# Side-chain variants of a nanobody designed against restriction alleviation protein Lar

Target, restriction alleviation protein Lar (possibly a single domain of it): MAFAVARTPDEALLYAELAPCEDCGALATEWKQGLTSVDGELAISYLAACPGCGAGRELLFGMPAQETAPGPFPTFGGEEPSEIFDAGQWLEIADNAARDVPIDDAAEAGRRLALARAAVDEVVKFIPAGEHAVPDDAFWTEQGSRLRAGEPGRFRLERLLVVRDSYRGDA

Starting nanobody: QLQLVESGGGLVQAGGSMRLSCAASGSISFYASGWHRQAPGKQRELVAAITGGLTFYDDSVKGRFTISRDNTKNTVYLQMNSLKVEDTAVYYCARMSYLGVGLQYYWGQGTQVTVSS

The site on the target had two parts. Strands carrying Q33 to S37, E41, L42 and I44 offered a largely hydrophobic surface, and beside them lay the N-terminal residues and a loop running from G62 to E67. The starting binder covered the strands with framework residue L46, with A49, T51, L54 and F56 of CDR2, and with M96 of CDR3. It met the loop mostly through polar contacts, including a salt bridge from binder R69 to target E67.

All structures and effects on binding described here were computed predictions, presumably reasonable but never measured. Each mutant was made from the best design up to that point, called the parent sequence, and compared with it. Residues below belong to the binder unless marked as the target's.

1. As far as predicted binding went, L54->T was highly detrimental. L54 had lain against target Q33, G34 and L35, whereas the mutant could not be placed on the target with confidence. Threonine branches right next to the backbone and may have fitted this spot poorly, but there were no reliable contacts to confirm it. Leucine was retained.

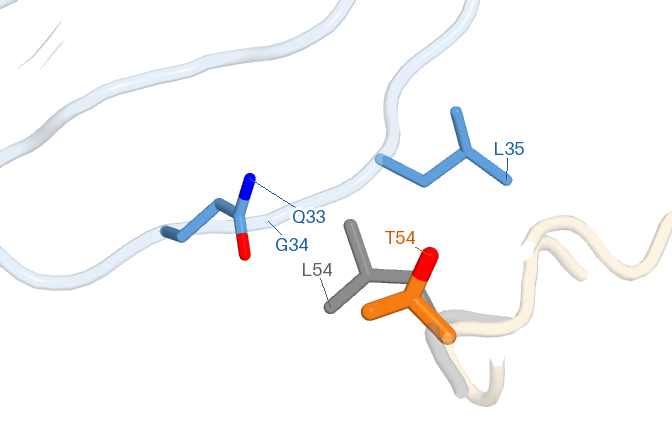
L54->T laid onto the parent's pose, with the old side chain gray, the new one orange, and target Q33, G34 and L35 blue. Dashes in these pictures mark polar contacts in a single prediction; the text goes by what most predictions agree on, which may be fewer bonds.

2. For the T51->Y/S97->W mutant, the predicted strength of binding grew. T51 had touched target L35 and M63 and formed a hydrogen bond with target E67. Tyrosine gave up that bond but spanned strands and loop, packing against target L35, I44, M63, P64 and E67. In CDR3, W97 reached target A65, where serine had made no steady contact. Its neighbor Y98 gained packing against target F3 and G62 and a main-chain hydrogen bond with target M63. The larger rings probably filled empty space, although neither could be credited alone. This mutant became the parent sequence.

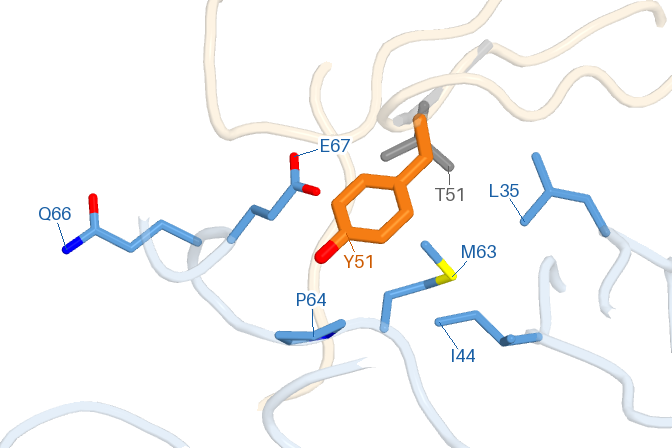
T51->Y with target L35, I44, M63, P64, Q66 and E67.

3. Relative to the parent sequence, F56->K was predicted to reduce binding greatly. The phenyl ring had rested across target L35, T36, S37 and L42, and with lysine no dependable arrangement of the complex emerged. A flexible, charged side chain was presumably a poor cover for the two target leucines. The mutation was discarded.

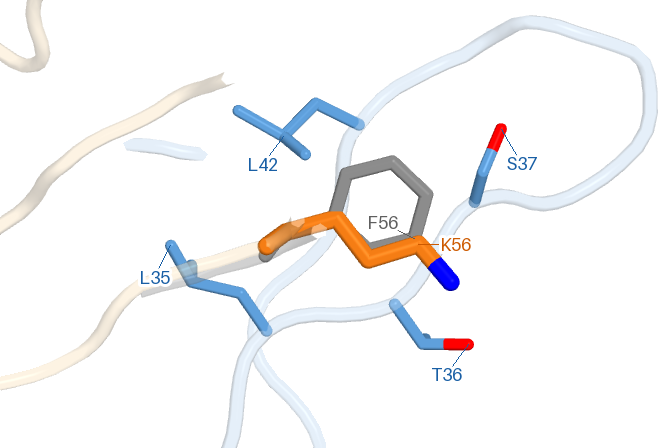
F56->K with target L35, T36, S37 and L42.

4. In terms of modelled binding, Y105->L was about neutral. This CDR3 tyrosine had only grazed target G40 and E41, and leucine made no lasting contact. Packing also lapsed between F30 and target E67, W97 and target A65, and Y98 and target F3, with little apparent cost. Position 105 seemed peripheral, and the parent sequence stood.

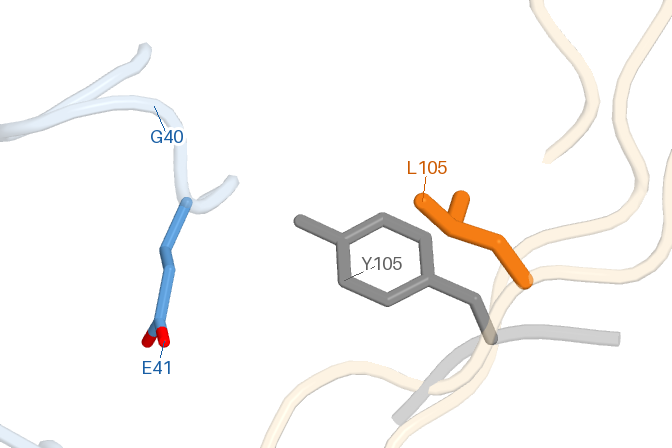
Y105->L with target G40 and E41.

5. For F56->S/Y98->A, the computed strength of binding shrank sharply. S56 still touched target L35 and formed a hydrogen bond to its backbone, but did not reach target T36, S37 or L42. A98 met target A65 in place of the tyrosine's contacts with target F3, G62 and M63. F30, L46 and W97 lost packing as well. Two aromatic rings had gone at once, so this mutant alone could not show which mattered more. Neither mutation was kept.

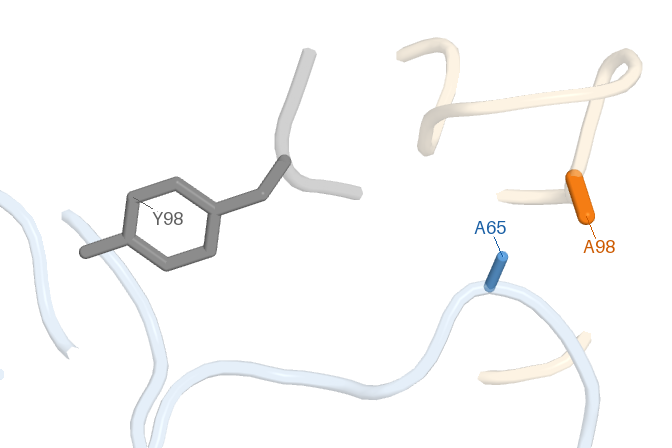
Y98->A with target A65, the parent binder laid onto the mutant's pose.

6. Compared with the parent sequence, Y51->S/T55->D was expected to reduce binding severely. Serine merely brushed target L35, M63 and E67, where tyrosine had packed broadly, and L54 lost its contact with target L35. Residue 55 hardly met target L35 as either threonine or aspartate. Loss of the bridging ring was the likelier cause, although the added negative charge could have contributed. The pair was dropped.

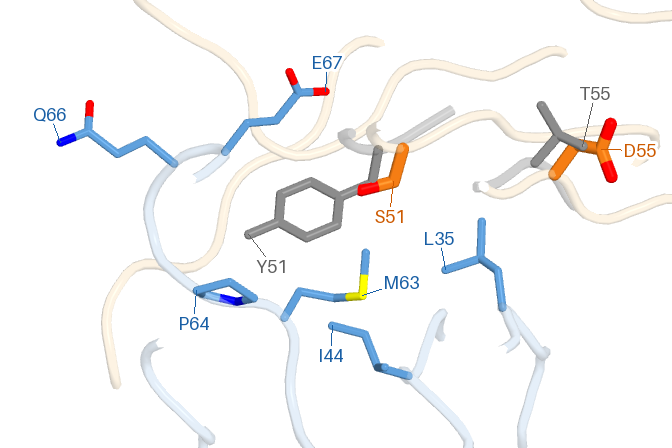
Y51->S/T55->D with target L35, I44, M63, P64, Q66 and E67.

7. As far as predicted binding was concerned, F30->G was beneficial. This CDR1 residue kept its main-chain hydrogen bond with target E67, an interaction that needs no side chain, and lost the ring's packing against the same residue. The contacts did not explain the gain, though the bulky ring may have been awkward to accommodate beside the target loop. G30 joined Y51 and W97 in the parent sequence.

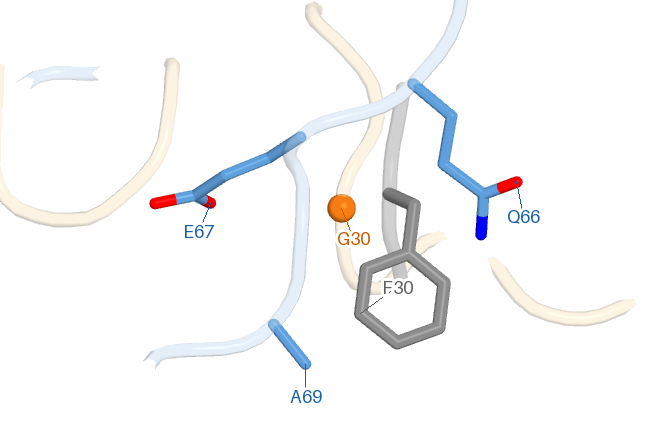
F30->G with target Q66, E67 and A69.

8. For the A49->T mutant, the modelled strength of binding fell steeply. Alanine had sat against target L42, and threonine touched target L35 too. However, L46 lost its packing with target L42, Y51 with target L35, and L103 of CDR3 with target E41. The larger, branched side chain probably acted as a wedge, gaining a contact for itself while holding other residues off the surface. Alanine stayed.

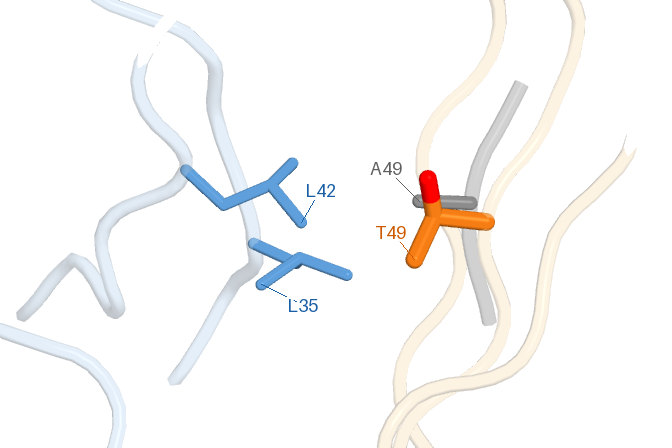
A49->T with target L35 and L42.

9. The predicted effect of F56->P/Y105->N was to reduce binding greatly, and the mutant had no trustworthy placement on the target. Proline could hardly replace the ring's spread over target L35, T36, S37 and L42, and it may also have distorted the binder's strand. Since position 105 had already tolerated leucine, suspicion fell mainly on proline, though asparagine was not tested separately. Both were rejected.

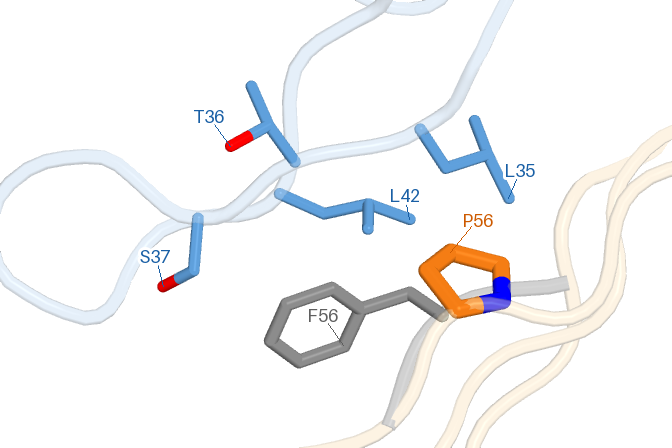
F56->P laid onto the parent's pose, with target L35, T36, S37 and L42.

10. With respect to computed binding, G52->N was neutral. Glycine in CDR2 had scarcely touched target E67, whereas asparagine formed a hydrogen bond to it. Such a bond often yields little, because both partners must give up bonds to water, and that may have applied here. The parent sequence was unchanged.

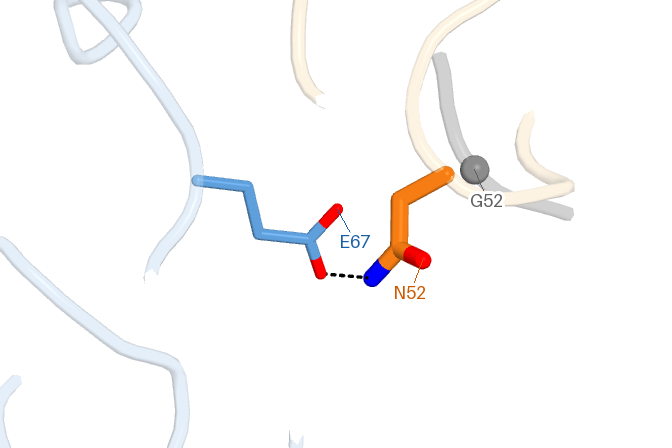
G52->N with target E67.

11. For L54->N, the predicted strength of binding persisted. Asparagine kept the packing against target G34 and L35 and replaced leucine's packing against target Q33 with a hydrogen bond. Polarity was evidently acceptable here, which suggested that threonine had failed in mutant 1 because of its shape, or because the earlier parent was less forgiving. L54 remained in place.

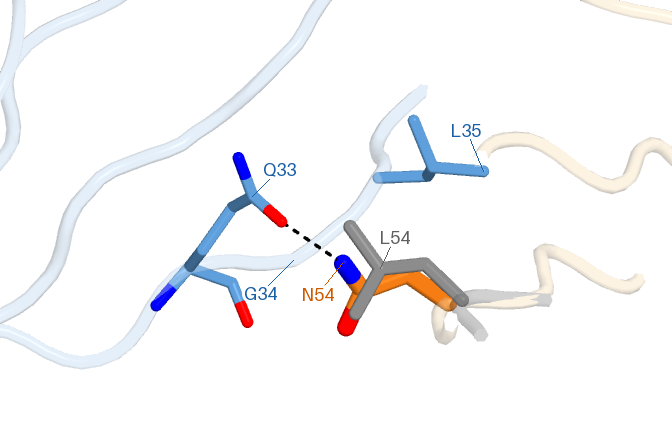
L54->N with target Q33, G34 and L35.

12. Relative to the parent sequence, Y98->A did essentially nothing to modelled binding. Tyrosine had contacted target A2, F3, V5, G62 and M63, with a main-chain hydrogen bond to the last, while alanine only skimmed target M63, P64 and A65. The contacts did not explain why so large a loss cost so little. The result pointed to F56->S as the main liability in mutant 5, although the parent had since changed. Y98 was retained.

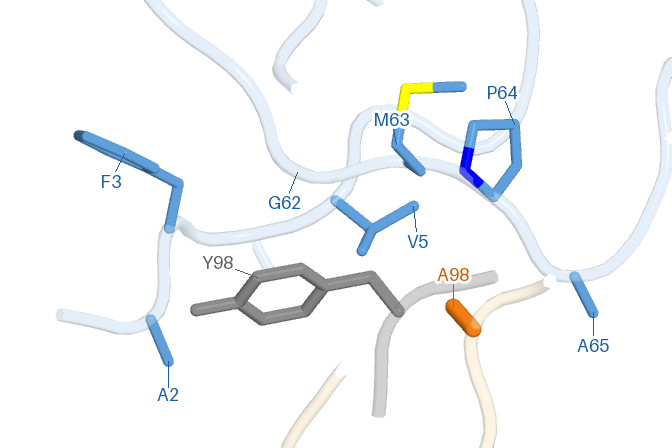
Y98->A with target A2, F3, V5, G62, M63, P64 and A65.

13. As far as expected binding went, L54->Q/F56->Y was neutral. Glutamine lay against target G34 and L35 but no longer against target Q33, and tyrosine covered target L35, T36, S37 and L42 as phenylalanine had. Both appeared to preserve the essential packing on the strands. Neither was carried forward.

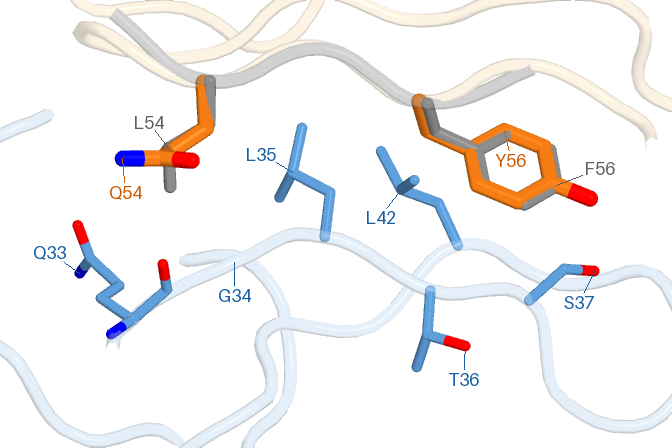
L54->Q/F56->Y with target Q33, G34, L35, T36, S37 and L42.

14. For the G30->K mutant, the computed strength of binding held steady. Lysine maintained the main-chain hydrogen bond with target E67 and added packing against target Q66. The gain in mutant 7 therefore seemed to owe more to removing phenylalanine than to any special property of glycine. The parent sequence kept G30.

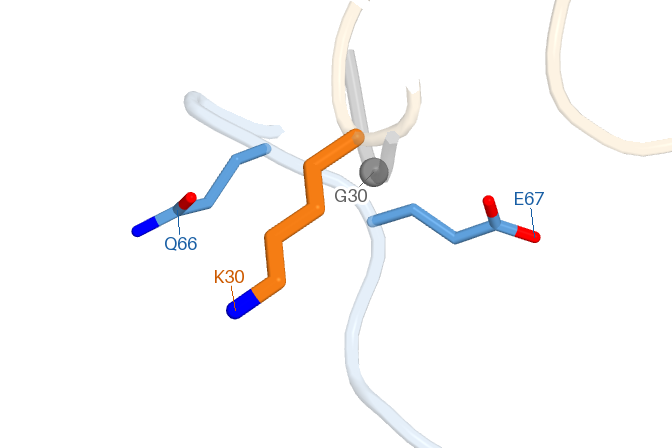
G30->K with target Q66 and E67.

15. On its own, F56->Y made almost no difference to predicted binding. The ring again lay over target L35, T36, S37 and L42, although elsewhere Y31 lost its hydrogen bond to target Q66. Set beside the mutants carrying lysine, serine or proline here, this suggested that the aromatic ring was what counted and that a hydroxyl was tolerated. F56 was kept.

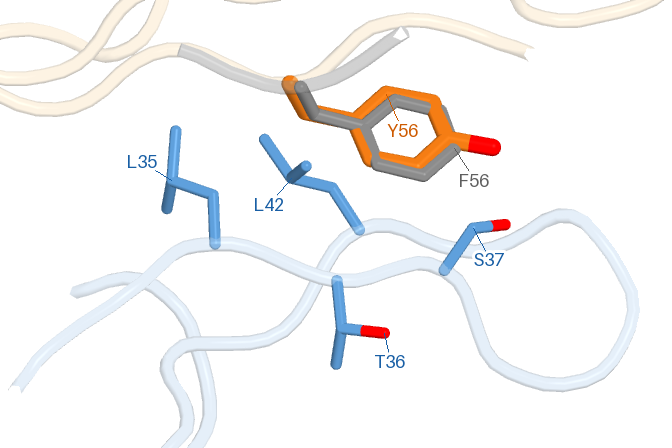
F56->Y with target L35, T36, S37 and L42.

16. In terms of modelled binding, S33->M was beneficial. Neither side chain at this CDR1 position made steady contact with the target, so the effect was presumably indirect. The backbone of S29 gained a hydrogen bond to target Q66, and R95 gained one to the backbone of target A65, while Y31 lost its bond to target Q66. Methionine may have filled space within the binder and adjusted how CDR1 and CDR3 met the target loop. The mutation was adopted.

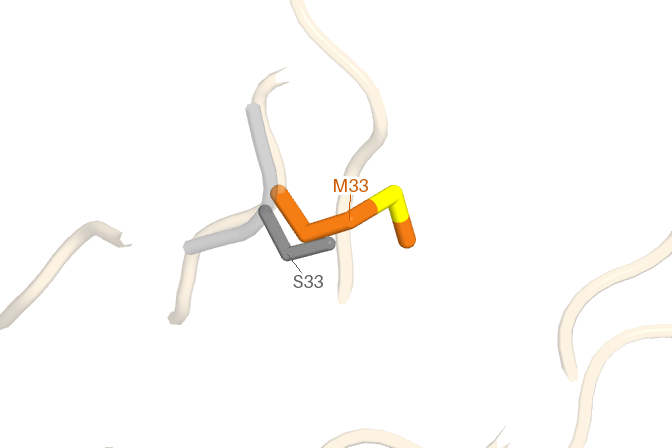
S33->M, with no target residue near enough to be drawn.

The best design overall was mutant 16, which carried F30->G/S33->M/T51->Y/S97->W relative to the start. It was predicted to bind far better than the starting nanobody, and its interface was modelled with confidence.

Its sequence was: QLQLVESGGGLVQAGGSMRLSCAASGSISGYAMGWHRQAPGKQRELVAAIYGGLTFYDDSVKGRFTISRDNTKNTVYLQMNSLKVEDTAVYYCARMWYLGVGLQYYWGQGTQVTVSS

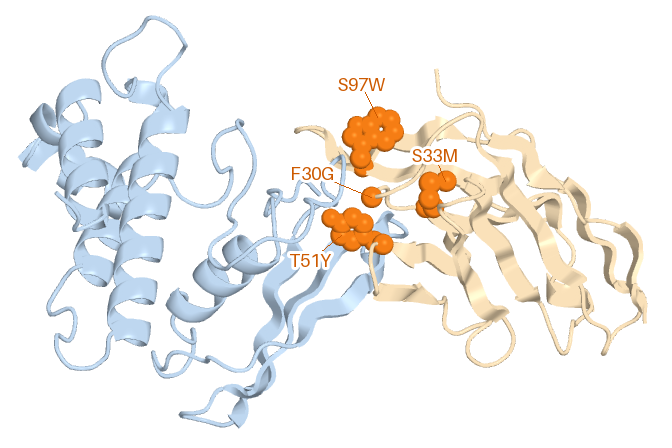
The whole final complex, with the target pale blue, the binder pale orange, and side chains that differ from the start as orange spheres.

Taken together, the predictions favored a binder that covered target L35 and L42 closely and bridged from there to the loop around target M63. That called for an aromatic ring at position 56, either phenylalanine or tyrosine, a small residue such as alanine at 49, and tyrosine at 51, whose benefit was seen only alongside tryptophan at 97. Along target A65 to E67, the favored design relied on hydrogen bonds involving the backbone, with glycine or lysine preferred over phenylalanine at 30 and methionine at 33 apparently helping indirectly. Position 54 accepted leucine, asparagine or glutamine, and the tyrosines at 98 and 105 were replaceable. The predictions disfavored threonine at 49 or 54 and every mutant that removed the ring from 51 or 56, and they gave no clear reward for a new side-chain hydrogen bond from 52 or 54.